The nanobody covered a largely helical surface on an aldolase from Hyphomicrobiales, possibly just one domain of that enzyme. The patch combined an aromatic ring, several small side chains, an acidic group and a loop with exposed backbone.

Target sequence: MSTFDKREDTFEKTFVHEEELQFRAEARRNKLLGLWAAEKLGKSPEQARIYANDLVAAETAANASQIVLERVIKDFQAAGVDQSEHQVRRMMDELLATATAEIKAGK

Starting nanobody (VHH): QVQLQESGGGLVQAGGSLRLSCAVSGSGITVIGMGWYRQAPGKQREFVASISRSGTTTYRDSVKGRFTISRDNAKNTVYLQMNSLKPEDTAVYYCNALVALLSPGGPLGLYWGQGTQVTVSS

A model of the two together, with the target as the first chain:
């Protein structure tokens, strides 16, 4: 079998692995964001877990990041939490970077 | 082993109704979220509806008011009640589920069913 065939197999495995990593990182980012937002909303530990899992569940829908952002903004506005849309977007970006690093580290 | 089994598809006249079901099976699982997608011949798969464990729903605009997603957490089953069906709703409907293994904080996976055909005749 040629070297070219081995490269194609390696590319497919790498691509599947990176797609899986992206999904896991986004789901973890949503979990972390939910816990952060729940703290700002003053939720109990049990309520925070439920809130965060609702944000993780957005990964079953198209445009999950937008759904999560809009949910957090709506909840903050309703509760009078002093966090702007830009601040929430920034936190989402930072948490995605954190989640990606954790996934790549095998956590 | 996580498995998803859709049912309830079939042939129906325009204006009619169908109820799709999708059961998630597996040992030691927590189903975080569930959803429905559809794919018509020659088209990309498109989102239809989703529901979280706590009952938060999201719908594609074109099905709002006609389709209702619901779930039974005890049975790990999601339902899609489709009313006022139109020929453009004709597609293979796929369920998906976001599942945590062993505990709600355990490893996450996104799983897909094999699909059920819905055909709406005029």
């Amino acid at each position: 079998m040629s070297t070219f065939d081995k490269r194609e197999d390696t590319f497919e495995k790498t691509f599947v692995h990176e797609e899986e990593l992206q999904f896991r990182a986004e789901a973890r980012r949503n979990k972390l964001l939910g816990l952060w937002a729940a703290e700002k909303l003053g939720k109990s530990p049990e309520q925070a877990r439920i809130y965060a899992n609702d944000l993780v569940a957005a990964e079953t829908a198209a445009n999950a990041s937008q759904i999560v952002l809009e949910r957090v903004i709506k909840d903050f506005q309703a509760a009078g939490v002093d966090q702007s849309e830009h601040q929430v977007r920034r936190m989402m970006d930072e948490l995605l970077a954190t989640a990606t690093a954790e996934i790549k580290a095998g956590k | 082993q996580v498995q998803l089994q859709e049912s309830g598809g079939g042939l129906v006249q325009a204006g009619g109704s169908l109820r799709l079901s999708c059961a998630v099976s597996g040992s030691g699982i927590t189903v975080i979220g569930m959803g429905w997608y559809r794919q018509a011949p020659g088209k990309q798969r498109e989102f239809v509806a989703s529901i979280s464990r706590s009952g938060t729903t999201t719908y594609r605009d074109s099905v709002k008011g006609r389709f209702t997603i619901s779930r039974d957490n005890a049975k790990n089953t999601v339902y899609l009640q489709m009313n006022s069906l139109k020929p453009e709703d004709t597609a293979v409907y796929y369920c998906n589920a976001l599942v945590a293994l062993l505990s709600p904080g355990g490893p996450l996976g996104l799983y897909w069913g094999q699909g059920t055909q819905v055909t709406v005749s005029s």

All structures and outcomes here came from computation, and none was measured experimentally. Both chains are numbered sequentially, without an antibody numbering scheme, and mutations always refer to the binder.

At the start, the binder's Ile32 in CDR1 rested on target Ala57, while Ser52 and Ser54 in CDR2 hydrogen-bonded to target Asp54. In CDR3, Leu98 and Leu110 met target Phe23. From the framework, Tyr37 hydrogen-bonded to the backbone of target Thr60 and Ala62, and Phe47 lay against target Ala61. Each variant was compared with the parent sequence, meaning the best design up to that point.

M34R+T58I changed Met34 in CDR1, which grazed target Thr60, and Thr58 in CDR2, which grazed target Ile67. This variant was predicted to bind far worse and could not be placed reliably on the target. Arginine may have been hard to accommodate in place of an often buried methionine, but the two effects could not be separated.

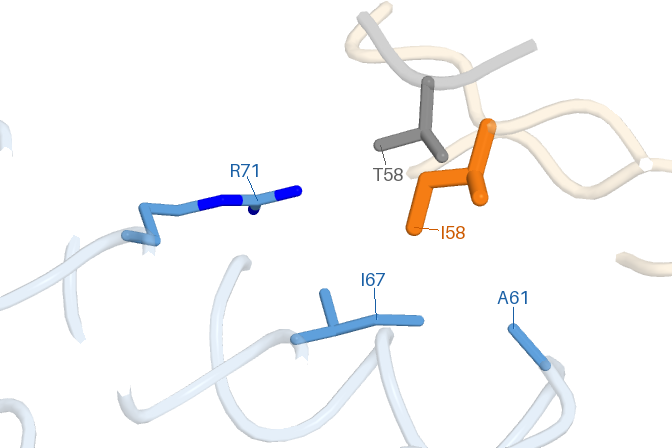
T58I near target Ala61, Ile67 and Arg71, with the old side chain gray, the new one orange and target residues blue. Only one of the repeated predictions is pictured each time, with dashes for its possible hydrogen bonds; the text counts only contacts that most of the models share.

I32L+S54A altered the isoleucine on target Ala57 and a serine bonded to target Asp54. The pair was predicted to bind better and became the parent sequence. The binder shifted, leaving Leu32 in light contact with target Asn53, Val56 and Ala57, and Ala54 just reaching target Asp54. These looser contacts did not explain the gain, though that serine's hydrogen bond was evidently dispensable.

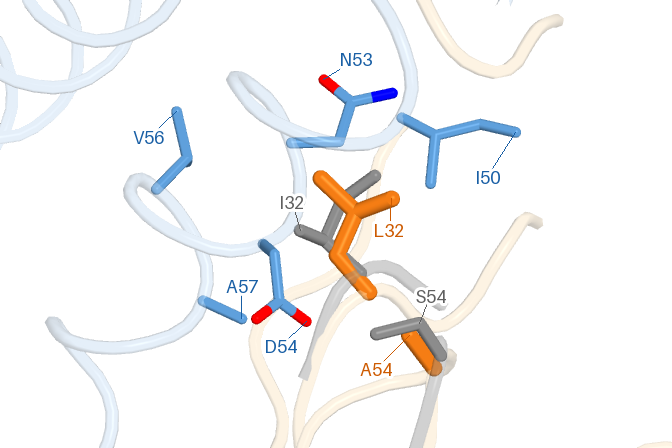
I32L+S54A beside target Asn53, Asp54, Val56 and Ala57.

G35E+S50R replaced Gly35 in CDR1, which brushed target Thr60, and Ser50 in CDR2, which brushed target Thr60 and Ala61. Predicted binding was much worse, and no dependable arrangement emerged. Two long, charged side chains probably found too little room against the target loop.

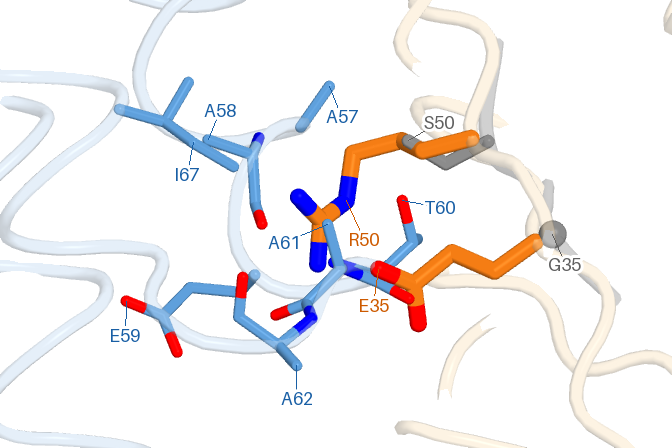
G35E+S50R overlaid on the parent pose, near target Glu59, Thr60, Ala61 and Ala62.

S50F changed the same serine beside target Thr60 and Ala61 on its own. It was predicted to bind far worse. The nanobody took a different pose, with Phe50 against target Phe15, suggesting that a large ring did not fit where the serine had been.

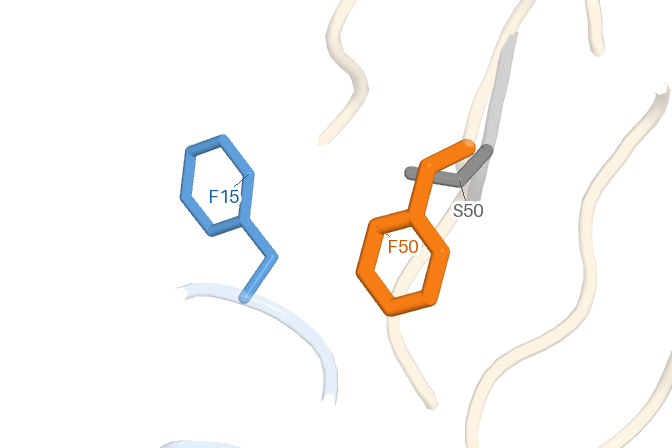
S50F with target Phe15, the old binder overlaid on the new pose.

N96S+L98Y acted on CDR3, where Asn96 lay against target Thr60 and hydrogen-bonded to its backbone, and Leu98 contacted target Phe23 and Val56. The prediction was for much worse binding. In a different pose, Ser96 had no lasting contact, while Tyr98 met target Val16, Glu19 and Glu20 and hydrogen-bonded to the last. Either the shorter reach of serine or the bulk of tyrosine could have upset the original fit.

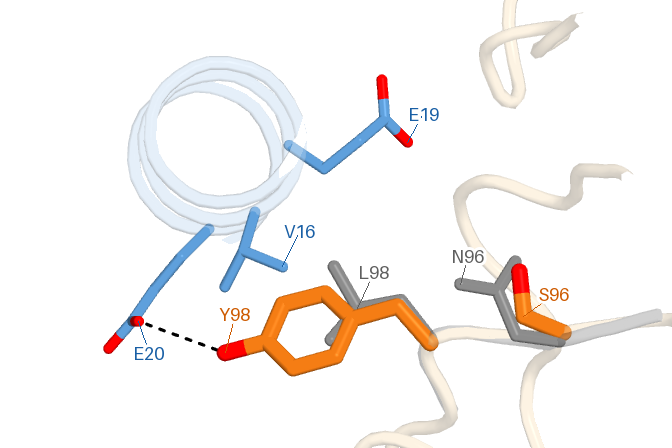
N96S+L98Y with target Val16, Glu19 and Glu20, the old binder overlaid on the new pose.

G33S+L98F combined a change at Gly33 in CDR1, which skimmed target Ala57 and Thr60, with another at the leucine on target Phe23 and Val56. It was predicted to bind far worse, with no trustworthy model of the complex. Both mutations added volume near the target helix, so crowding was a plausible cause.

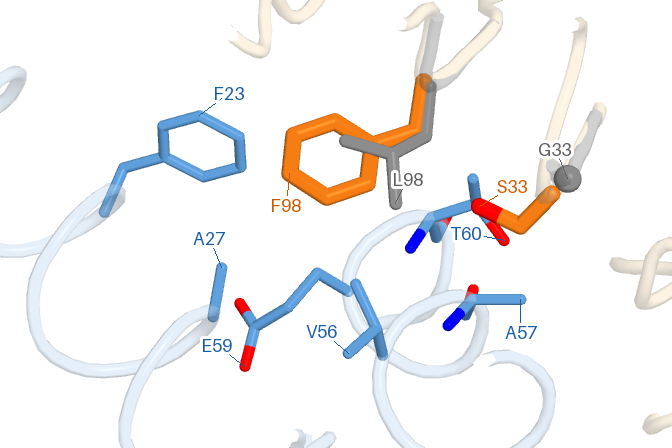
G33S+L98F overlaid on the parent pose, near target Phe23, Val56, Ala57 and Thr60.

G109W put a tryptophan in CDR3 where glycine had only just reached target Phe23. Predicted binding was about the same, and the parent sequence was kept. Trp109 rested on target Glu20. The position apparently had room to spare, but a ring against a flexible, charged side chain may have added little.

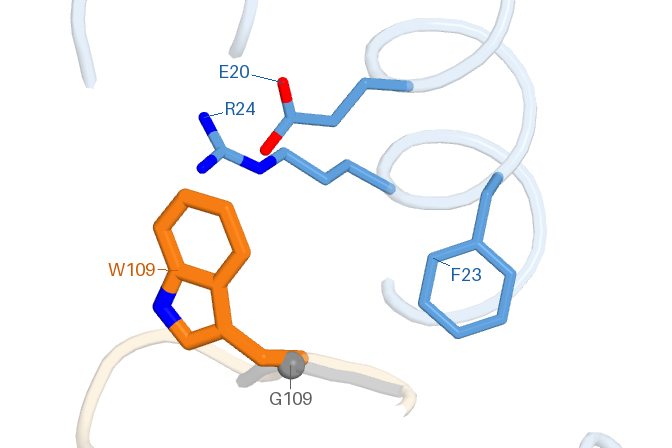
G109W beside target Glu20, Phe23 and Arg24.

L98A+S103D trimmed the leucine on target Phe23 and Val56 and changed Ser103, a CDR3 residue with no persistent target contact. The variant was predicted to bind much worse, and its position was uncertain. Alanine may have left a gap in the hydrophobic contact, although the added charge could also have contributed.

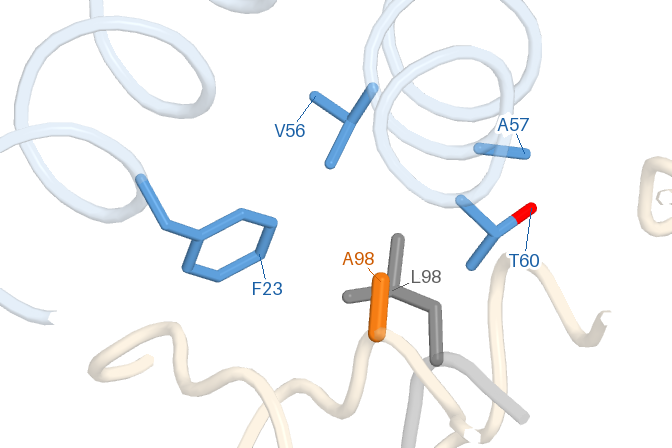
L98A near target Phe23, Val56, Ala57 and Thr60.

L108D replaced a CDR3 leucine in light contact with target Phe23, Ala27 and Val56. This single mutation was predicted to bind far worse, yielding no reliable pose. All three neighbors were nonpolar, so the carboxylate probably had to shed water without gaining a partner. Even a lightly touching residue could thus matter greatly.

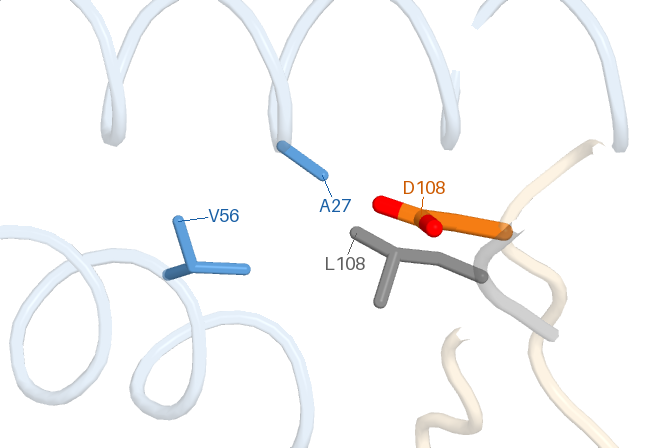
L108D beside target Ala27 and Val56.

G33L+S52N changed the glycine near target Ala57 and Thr60, along with Ser52, which lay against target Asp54 and hydrogen-bonded to it. Worse binding was predicted. The pose changed, with Leu33 on target Ala57 and Asn52 only brushing that alanine. The lost hydrogen bond or the added bulk at position 33 may have been responsible.

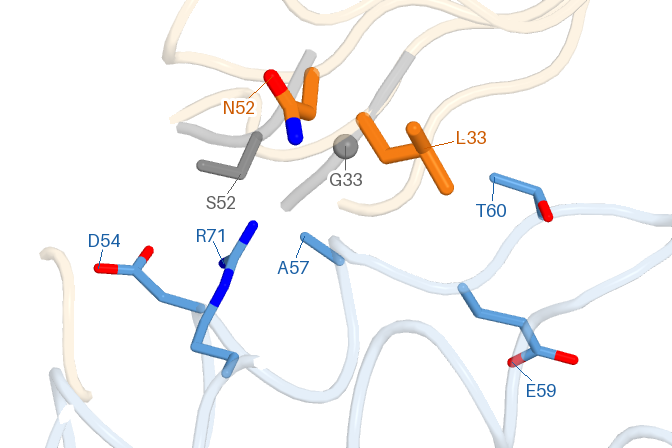
G33L+S52N near target Asp54, Ala57, Glu59 and Thr60.

L110S exchanged a leucine on target Phe23 for a small polar residue. It was predicted to bind worse. The binder sat differently and Ser110 kept no contact, suggesting that the leucine had helped hold CDR3 against the aromatic ring.

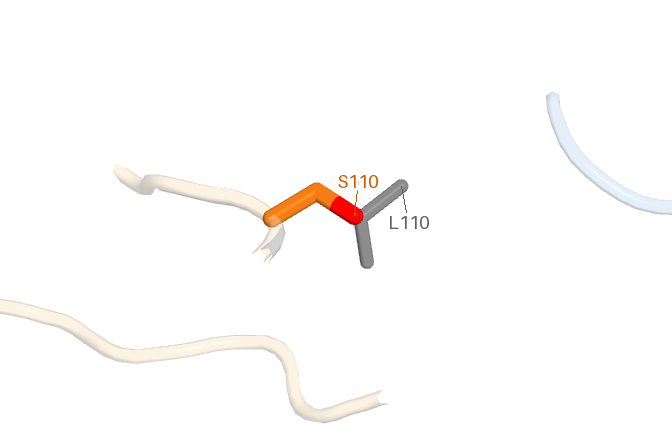
L110S with the old binder overlaid on the new pose and no target residue close enough to draw.

L98Q placed an amide where leucine had met target Phe23 and Val56. Binding was predicted to be far worse, and no convincing complex formed. Glutamine is close to leucine in size, so its polarity was the likely problem between these hydrophobic neighbors.

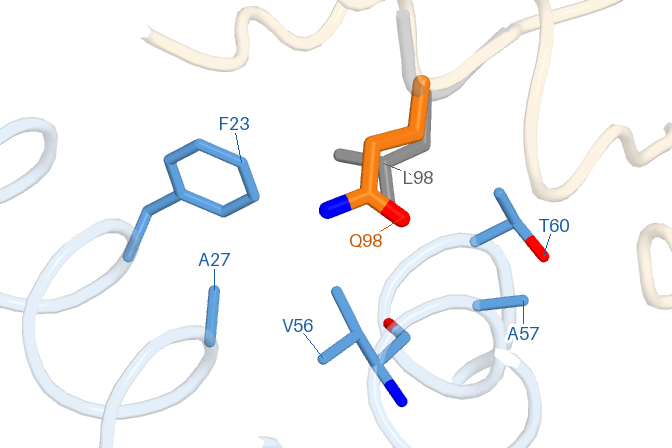
L98Q overlaid on the parent pose, near target Phe23, Ala27, Val56 and Thr60.

S50A+L110N altered the serine near target Thr60 and Ala61 and the leucine on target Phe23. The pair was predicted to bind much worse. In a different pose, Ala50 met target Phe15 and Asn110 lost touch with the target. Polarity at position 110 probably hurt again. Alanine could hardly have caused crowding, so if it contributed, the serine hydroxyl may have mattered too.

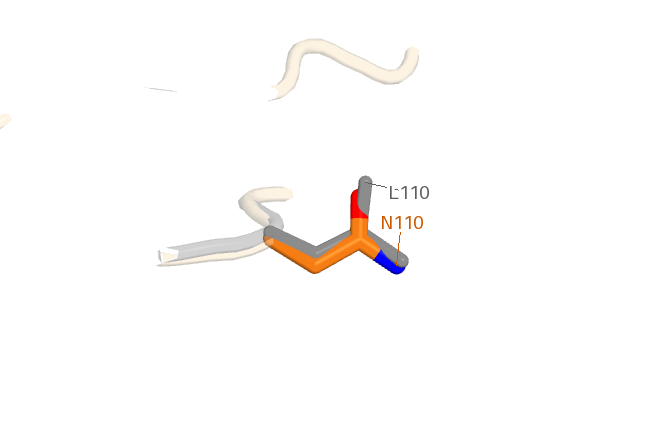
L110N with the old binder overlaid on the new pose and no target residue within drawing range.

M34L+L110S changed the methionine grazing target Thr60 together with the leucine on target Phe23. Predicted binding fell steeply, and the binder could not be positioned with confidence. Since L110S alone had cost less, even this conservative replacement of Met34 seemed to add harm, perhaps by disturbing the packing beneath CDR1.

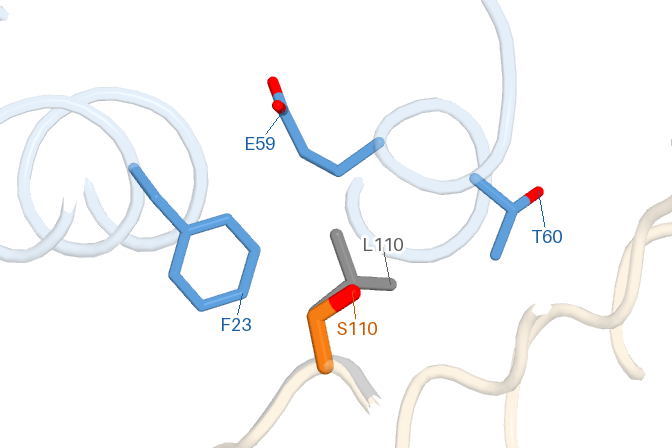
L110S overlaid on the parent pose, near target Phe23, Glu59 and Thr60.

T58Y+L98N replaced the threonine just touching target Ile67 and the leucine on target Phe23 and Val56. This variant was predicted to bind far worse and had no dependable pose. A polar amide at position 98 could have sufficed, as with glutamine, so little could be concluded about Tyr58.

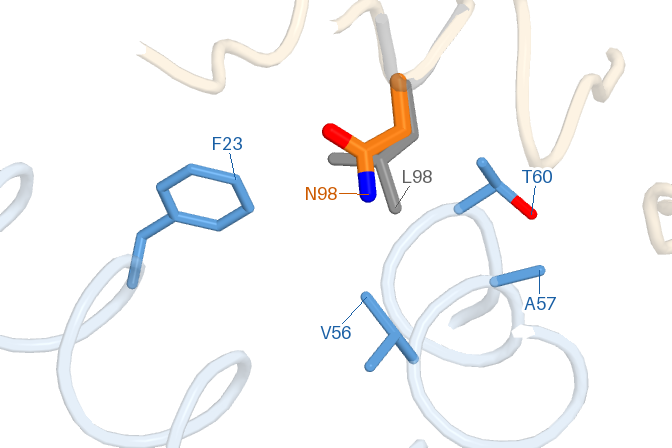
L98N overlaid on the parent pose, near target Phe23, Val56, Ala57 and Thr60.

A54P introduced proline into CDR2 where alanine had lightly touched target Asp54. Much worse binding was predicted. The pose shifted and Pro54 made no lasting contact. Although the binder's Thr58 gained contact with target Ala61, its Tyr37 lost both bonds to the backbone of target Thr60 and Ala62, and its Thr56 lost a hydrogen bond to target Asp54. Proline's restricted backbone probably reshaped the loop, with effects across the interface.

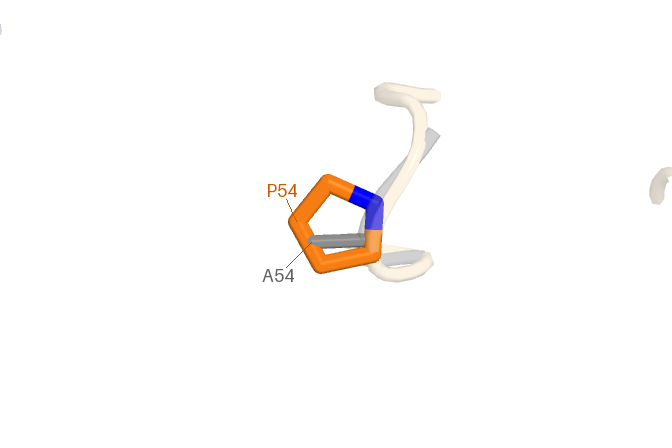
A54P with the old binder overlaid on the new pose and no target residue near enough to show.

L98V shortened the side chain on target Phe23 and Val56 by one carbon. It was predicted to bind better and became the parent sequence. Val98 contacted target Phe23, Glu59 and Thr60. Elsewhere, the binder's Leu32 settled onto target Asn53 and Val56, and its Leu108 onto target Ala27. Valine probably let the surfaces close together while retaining hydrophobic contact that alanine or an amide could not supply.

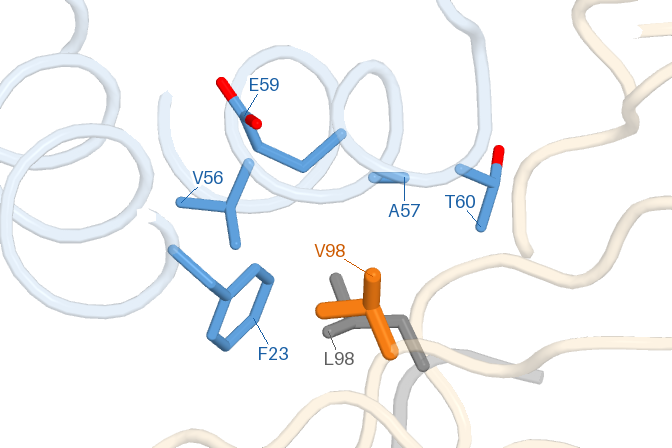
L98V among target Phe23, Val56, Glu59 and Thr60.

S50R+A54Y enlarged the serine beside target Thr60 and Ala61 and the alanine beside target Asp54. It was predicted to bind far worse. The nanobody moved to another site, where Arg50 lay on target Phe11 and Phe15 and formed a salt bridge with target Glu18, while Tyr54 met target Gln22 and Glu26. These contacts apparently did not make up for the interface left behind.

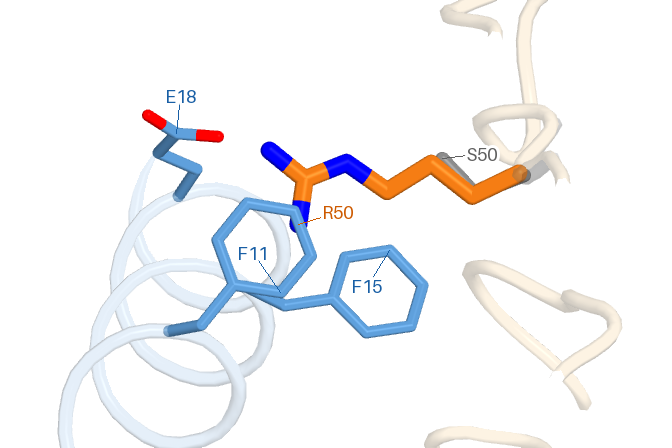
S50R with target Phe11, Phe15 and Glu18, the old binder overlaid on the new pose.

T58H+A100E changed Thr58, by then resting on target Ile67, and Ala100 in CDR3, which had no regular target contact. The variant was predicted to bind better and replaced the parent sequence. His58 kept the contact with target Ile67, and Glu100 formed a salt bridge with target Lys31. The new charge pair was a plausible source of the gain, but neither mutation was tested alone.

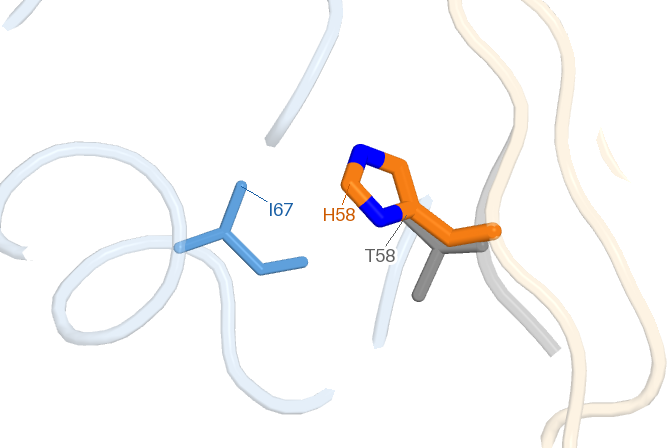
T58H beside target Ile67.

The best design overall carried I32L+S54A+T58H+L98V+A100E. It was predicted to bind far better than the starting nanobody, and its interface was modelled with confidence.

Final sequence: QVQLQESGGGLVQAGGSLRLSCAVSGSGITVLGMGWYRQAPGKQREFVASISRAGTTHYRDSVKGRFTISRDNAKNTVYLQMNSLKPEDTAVYYCNAVVELLSPGGPLGLYWGQGTQVTVSS

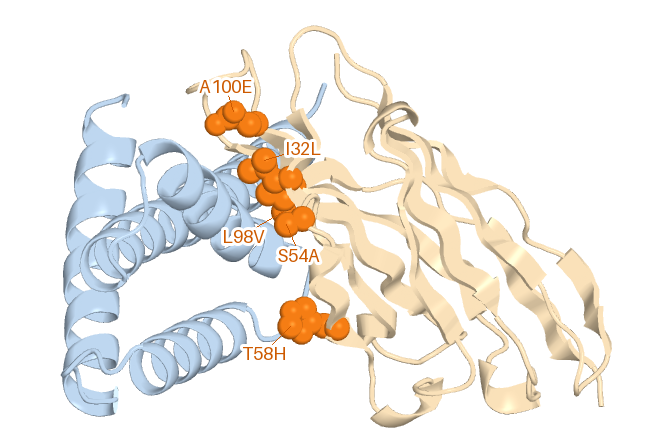
The whole final complex, with the target pale blue, the binder pale orange and side chains differing from the start as orange spheres.

Taken together, the predictions favored nonpolar side chains over target Phe23, Ala27 and Val56: a compact valine at binder position 98 and leucines at 108 and 110, with Leu32 alongside on target Asn53 and Val56. Around target Thr60, Ala61 and Ala62, the favored design kept backbone hydrogen bonds from the binder's Tyr37 and Asn96, the ring of Phe47 and a small Ser50. The hydroxyls of binder Ser52 and Thr56 served target Asp54. Histidine at 58 on target Ile67 and glutamate at 100 opposite target Lys31 were favored as a pair.

The predictions argued against polar or charged residues at binder positions 98, 108 and 110, a bulky residue at 50 and proline at 54. Less firmly, because those mutations came in pairs, they discouraged alanine or aromatic rings at 98 and any replacement of Gly33, Met34 or Gly35. Above all, they favored a close fit to this surface, with polar groups placed where the target offered a partner.